# A nanobody against the helix and strand of a PqqD family protein

A tryptophan on a short strand is the landmark of this site on a PqqD family protein from Chloroflexota. Beside the strand lie an aspartate-bearing loop and a helix that ends in an asparagine. Nothing here has been assayed: the structures and all effects on binding are a model's predictions.

Target sequence: MNNYPIIHPGLTWRLLDGEAVIVSPVTGEIRVLNQVGAEIWQMVANDFTFAQIVSAITKQYGLSAKEAESDLSNFLVDLEDRGLISWQK

Starting nanobody: EVQLQESGGGLVQAGGSLRLSCAASGSIANAISAGWYRQAPGKQREVVAVITSRGTTMYVDSVKGRFTISRDNAKNTVYLQMNSLKPEDTAVYYCNVKLGEEPIYDEWGKGTLVTVSS

Backbone model:
Amino acid sequence: MNNYPIIHPGLTWRLLDGEAVIVSPVTGEIRVLNQVGAEIWQMVANDFTFAQIVSAITKQYGLSAKEAESDLSNFLVDLEDRGLISWQK
Amino acid sequence: EVQLQESGGGLVQAGGSLRLSCAASGSIANAISAGWYRQAPGKQREVVAVITSRGTTMYVDSVKGRFTISRDNAKNTVYLQMNSLKPEDTAVYYCNVKLGEEPIYDEWGKGTLVTVSS
């Protein structure tokens, strides 16, 4: 996987107490990411690649690379389905 | 409007150390994050290290354990301590901060060249 996720342009978000509060540009819905999700979100916001994020979460949470890749992929697909991220090749 | 200026780059032998500084012209206490990126000749710019508003640090694997990002909000300065430098660390290093709320926007420095010789 040589893509990386990108915060959707025009999206409004902020950090509150280690959580990310995100407003969907399409629906206006508010999504709150817990501390783990907010850390991943910040890696996305700062141009970490998918592989770099997998590596960070395997190390931080003691997951196998396969578990981390699966969990991250599911998380990012959910964010993409909500219109919060897209992918850059 | 905040302007960023990097300093501390230069020529160093492999195994050596450098400390980069990024001085902001205004307050960065409310920055969502501050970070360092680098661009080697012929390559795309890549993230190196990020420090969040809560002080959480994030590094790419190639620098983890060797580089340390920090910031001093009283001095409006972001630092990158680079130890055990390798020739593959040779690049122009750019400071970045994310500011604002609606919209969030990036401020970028002009870059400082780091050259690591063998």

Numbering runs sequentially along each chain and follows no antibody scheme. Each mutant is built on the best design so far, called the reference, and compared with it.

## CDR2, from loop to helix

The first change is R54->E in CDR2, where the arginine lies against the target's loop residues D17 and G18. Upon this change, the complex is predicted to form more readily, and the mutant becomes the reference. E54 hydrogen-bonds to the backbone of both residues and rests on the target's L15, while framework D61 reaches the target's K59. Backbone NH groups suit a carboxylate, which probably outweighs the nearby charge of D17.

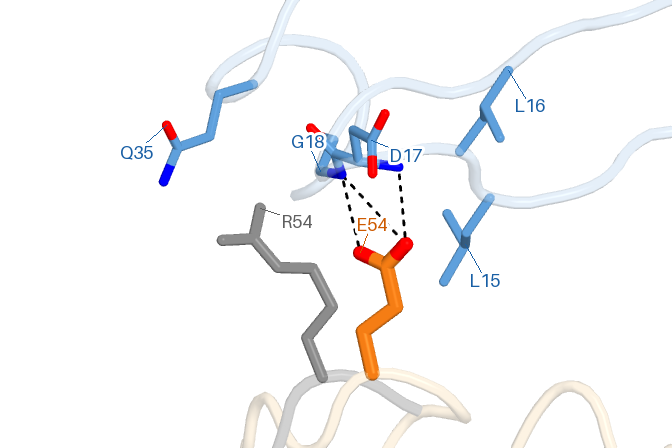
R54->E beside target L15, L16, D17 and G18, with the old side chain gray, the new one orange and target residues blue. The close-ups each come from a single predicted structure, whose polar contacts are dashed; only those that persist from model to model count as bonds in the text.

V50->N and Y59->R come together in CDR2. The valine rests on the target's N46, and the tyrosine only grazes its F48. For this variant, predicted binding deteriorates, so the reference stays. N50 adds a hydrogen bond to N46, and R59 remains marginal. The bond may not repay the cost of taking an amide out of water, though either change could be responsible.

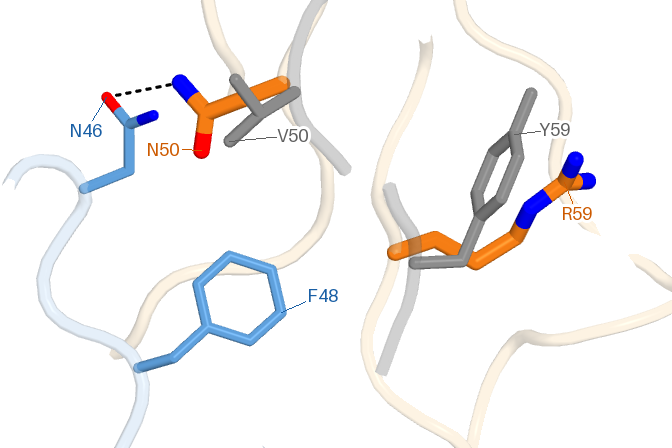
V50->N and Y59->R with target N46 and F48.

## The strand and its flanks

G100->E places a side chain at a CDR3 position with no lasting target contact. When it is introduced, modelled binding holds steady, and the change is not kept. E100 forms a salt bridge with the target's R14, and binder I32 gains contact with L15. In the starting design binder E101 already pairs with R14, so a second acid may add little.

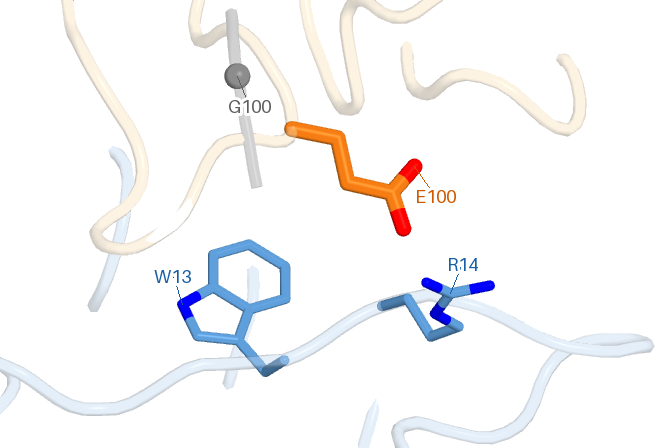
G100->E with target W13 and R14.

The next mutant pairs I32->M in CDR1 with M58->T in CDR2. The isoleucine sits on the target's W13, and the methionine spans its E39, Q42 and F48. In this variant, the predicted association is far weaker than in the reference. M32 still meets W13, but T58 retains only F48. Binder K98 gains a salt bridge to D47, while T52 leaves Q42 and E54 loses its backbone bonds. Shortening residue 58 plausibly unseats CDR2, although M32 may contribute.

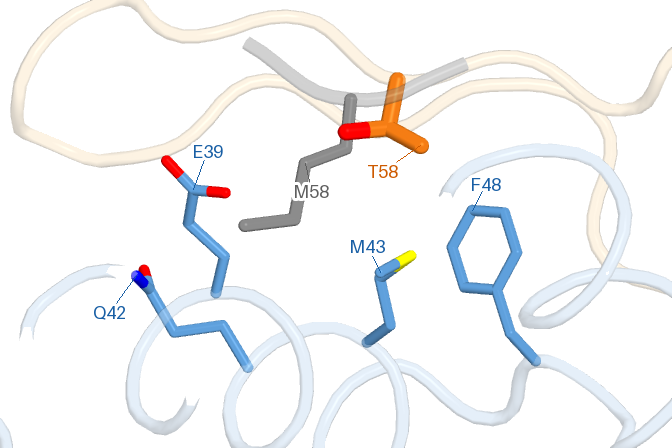
M58->T with target E39, Q42, M43 and F48.

T52->D and E54->D put two aspartates in CDR2. T52 touches the target's L15 and Q42, while E54 holds the D17–G18 backbone. Swapping in the pair is expected to leave a weaker binder, and it is dropped. D52 gains a hydrogen bond to Q42, but D54 only brushes L15 and G18. Aspartate, one methylene shorter, probably cannot reach the loop backbone; the separate effect of D52 is unknown.

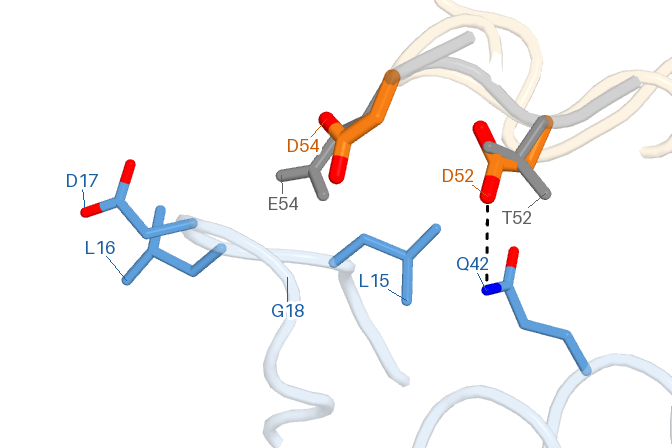
T52->D and E54->D with target L15, L16, D17, G18 and Q42.

In CDR3, E102->D and I104->L alter the residues lying on the target's T12 and W13, respectively. In silico, affinity declines relative to the reference. Neither new side chain keeps a steady contact, and binder I32 also loses W13. CDR2 loosens at Q42 and D17, although K98 pairs with D47. The two changes together seem to release the strand.

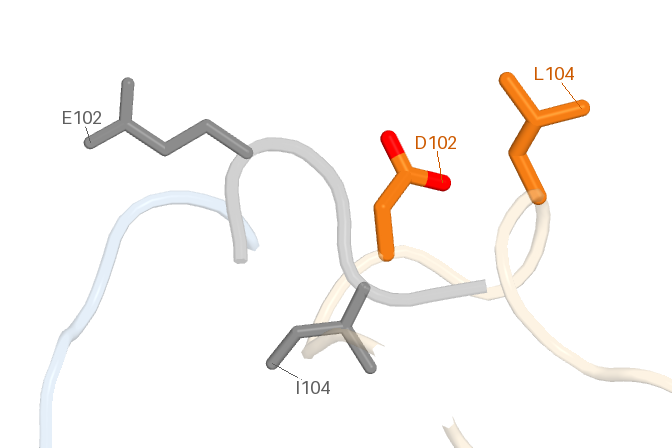
E102->D and I104->L, with the old binder laid onto the new pose and no target residue close enough to draw.

## Around N46 and T12

S33->T adds a methyl group to the CDR1 serine that hydrogen-bonds to the target's N46. Upon this change, the modelled complex forms more readily, making this mutant the reference. T33 keeps the bond and also presses against N46, so a snugger fit is the likely reason. In CDR3, E101 bonds to T12 through its backbone and I104 reaches the same residue, while E54 sits close to the like-charged D17.

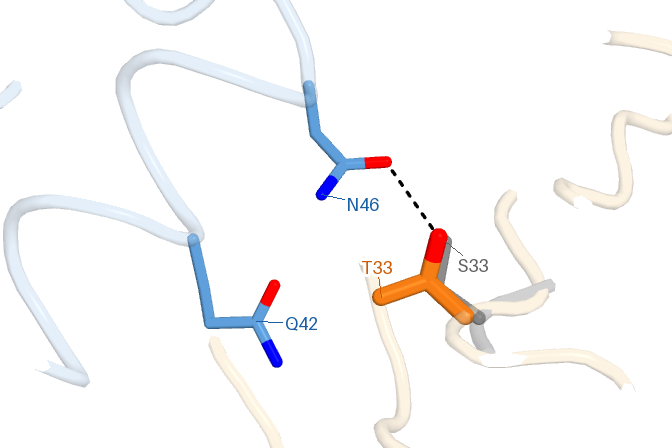
S33->T with target Q42 and N46.

E102->L removes a charge from the CDR3 residue that rests on the target's T12. For this variant, predicted binding persists about unchanged, and E102 stays. Leucine makes the same contact, suggesting that this spot does not need a charge.

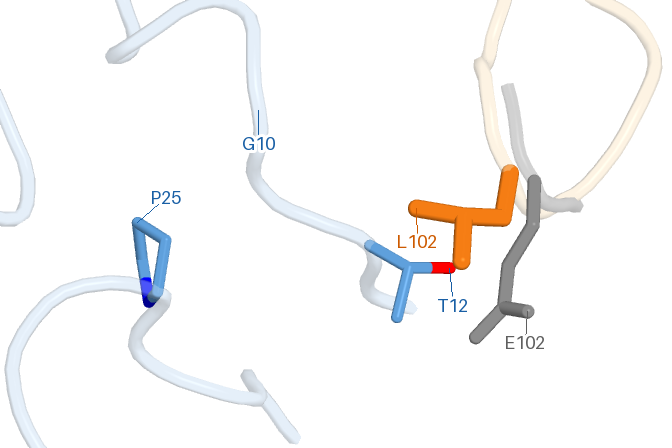
E102->L with target G10, T12 and P25.

T33->N is combined with I104->L. The threonine engages the target's N46, and the isoleucine covers its T12 and W13. When both are introduced, computed binding holds steady, so the reference is retained. N33 hydrogen-bonds to both Q42 and N46, and binder I32 spreads onto R14 and L15, but L104 keeps only W13. A gain and a loss may cancel, or both changes may be neutral.

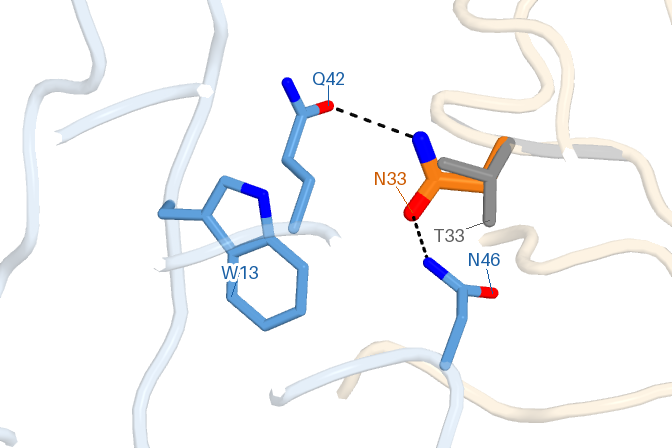
T33->N with target W13, Q42 and N46.

T33->N returns with T52->S, which trims a side chain resting on the target's L15; T33 is again bonded to N46. In this variant, the predicted association is stronger, and both changes enter the reference. N33 bridges Q42 and N46, and I32 again gains R14 and L15. S52 makes only glancing contact with L15 and Q42, and I104 leaves T12. An amide can both donate and accept hydrogen bonds, which suits the two target amides, and serine may give it room. Neither change is tested alone.

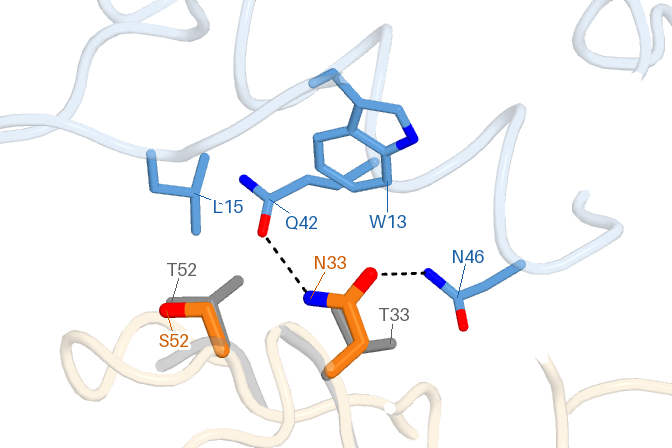
T33->N and T52->S with target W13, L15, Q42 and N46.

## Charges near W13 and the helix end

S53->K and I104->E add opposite charges. S53 in CDR2 skims the target's L15, while I104 lies on its W13. Swapping in both is predicted to leave a far weaker binder, and they are discarded. The model finds no reliable pose, so there are no contacts to interpret. A carboxylate is a poor partner for the face of an indole, but K53 could also be at fault.

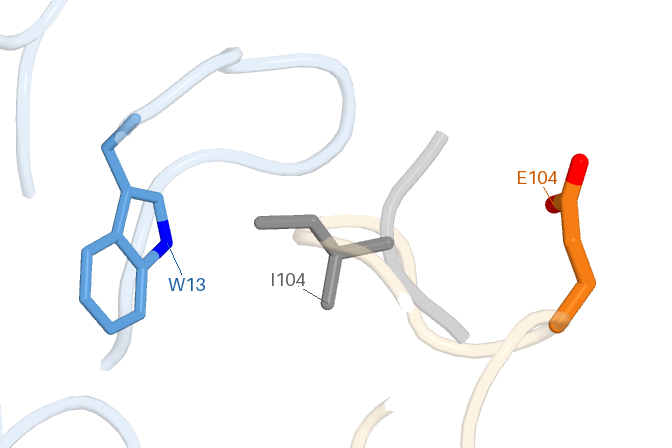
I104->E with target W13, the variant laid onto the earlier design's pose.

V50->G and K98->E both concern the helix end. V50 rests on the target's N46, while K98 in CDR3 lies along A45 and N46 and hydrogen-bonds to the A45 backbone. In silico, affinity falls far below that of the reference, and the binder cannot be placed with confidence. Glycine presumably leaves a gap, and glutamate cannot donate a bond to a backbone carbonyl.

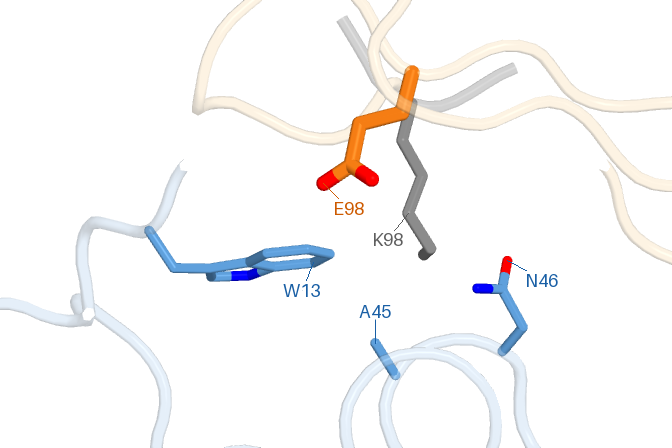
K98->E with target W13, A45 and N46, the variant laid onto the earlier design's pose.

K98->T changes only the lysine that meets the target's A45 and N46. Upon this change, the complex is expected to form much less readily, and K98 stays. Again no dependable pose emerges. Removing the lysine is therefore enough for a large predicted loss. Its reach and positive charge probably suit the exposed carbonyls at the helix's C-terminal end.

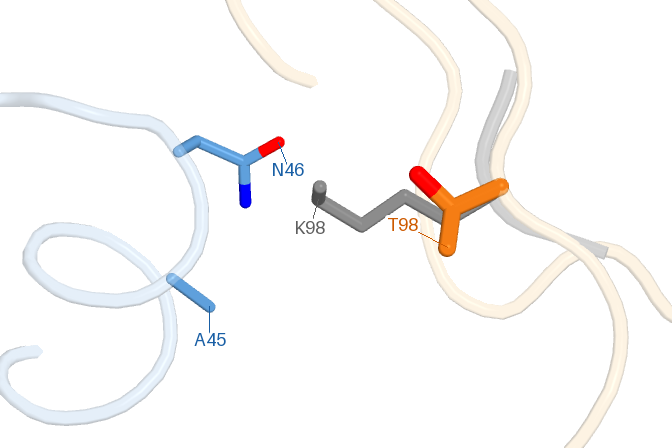
K98->T with target A45 and N46, the variant laid onto the earlier design's pose.

## Side-chain size between strand and helix

S52->Y puts a ring where serine only just meets the target's L15 and Q42. For this variant, predicted binding deteriorates sharply. Y52 lies on Q42, but binder N33 loses its bonds to Q42 and N46, and I32 leaves R14. Added contacts from binder Y37 to N46 and V50 to F48 do not make up for this. The ring probably crowds CDR1 out of position.

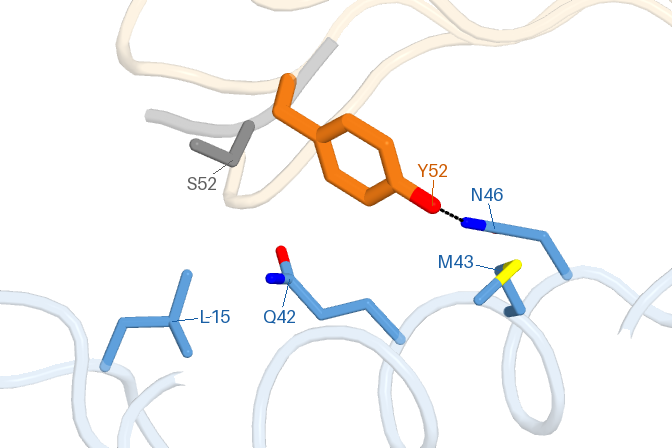
S52->Y with target L15, Q42, M43 and N46.

I32->W enlarges the CDR1 residue that spans the target's W13, R14 and L15. When it is introduced into the reference, modelled binding declines steeply. W32 touches only W13, N33 loses its bond to Q42, and E54 loses its bond to D17. The indole seems too bulky to settle along the strand as isoleucine does.

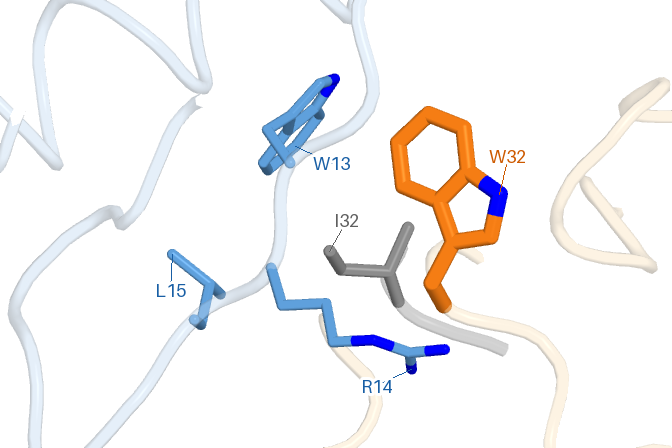
I32->W with target W13, R14 and L15.

N33->Q and I104->L alter the bridge between the target's Q42 and N46 and a contact with its W13. In this variant, the predicted association is far weaker than in the reference. Q33 nevertheless keeps both bonds, and L104 still meets W13. Binder G100 gains a backbone bond to R14, while V60 loses Q52. These contacts do not explain so large a drop. Since I104->L appears in an earlier neutral pair, suspicion falls on glutamine's extra length, without proof.

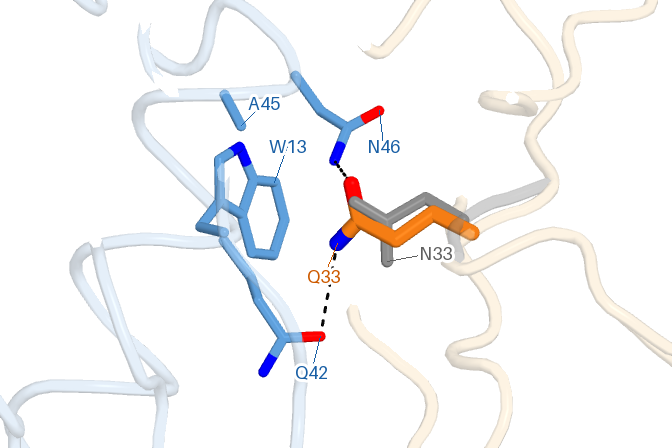
N33->Q with target W13, Q42, A45 and N46.

M58->A shortens the CDR2 side chain that covers the target's Q42, M43 and F48. Swapping it in is predicted to leave a much weaker binder, so M58 stays. A58 scarcely reaches M43 and F48, and new contacts from binder V50 to F48 and I104 to T12 do not compensate. As with threonine here, a short side chain probably leaves this largely nonpolar patch uncovered.

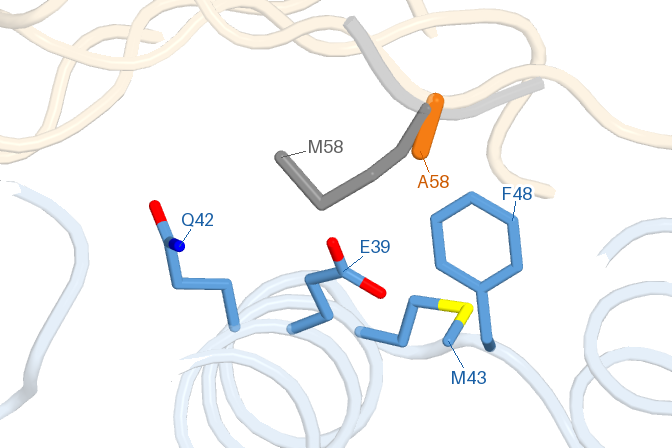
M58->A with target E39, Q42, M43 and F48.

## The whole interface

The best design carries S33->N, T52->S and R54->E. It is predicted to bind far better than the starting nanobody, with a confidently modelled interface.

Final sequence: EVQLQESGGGLVQAGGSLRLSCAASGSIANAINAGWYRQAPGKQREVVAVISSEGTTMYVDSVKGRFTISRDNAKNTVYLQMNSLKPEDTAVYYCNVKLGEEPIYDEWGKGTLVTVSS

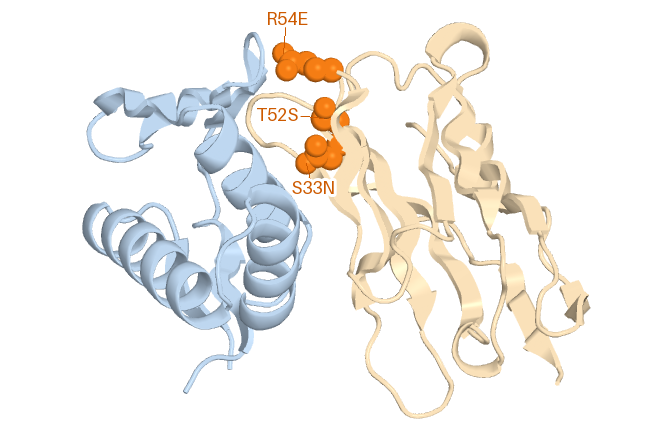
The final complex, with the target pale blue, the binder pale orange and side chains that differ from the start as orange spheres.

Along the target's helix, the predictions favor lysine at binder position 98 for the A45 backbone and a long, nonpolar methionine at 58 over Q42, M43 and F48. They favor a compact hydrogen-bonding residue at 33, best as asparagine bridging Q42 and N46 with serine at 52. V50 stays against N46. Framework Y37, V47, V60 and D61 add contacts from N46 to K59, but none is varied.

At the strand and loop, the predictions favor isoleucine at 32 across W13, R14 and L15, and glutamate at 54 to reach the D17–G18 backbone. The best design also keeps a nonpolar residue at 104 on W13 and E101 paired with R14. Position 102 accepts glutamate or leucine, and another acid at 100 brings no clear gain.

The predictions argue against large rings at 32 or 52, short side chains at 58 and replacing K98. Glutamine at 33, aspartate at 54 and a charge at 104 are also suspect, though each is seen only alongside another change.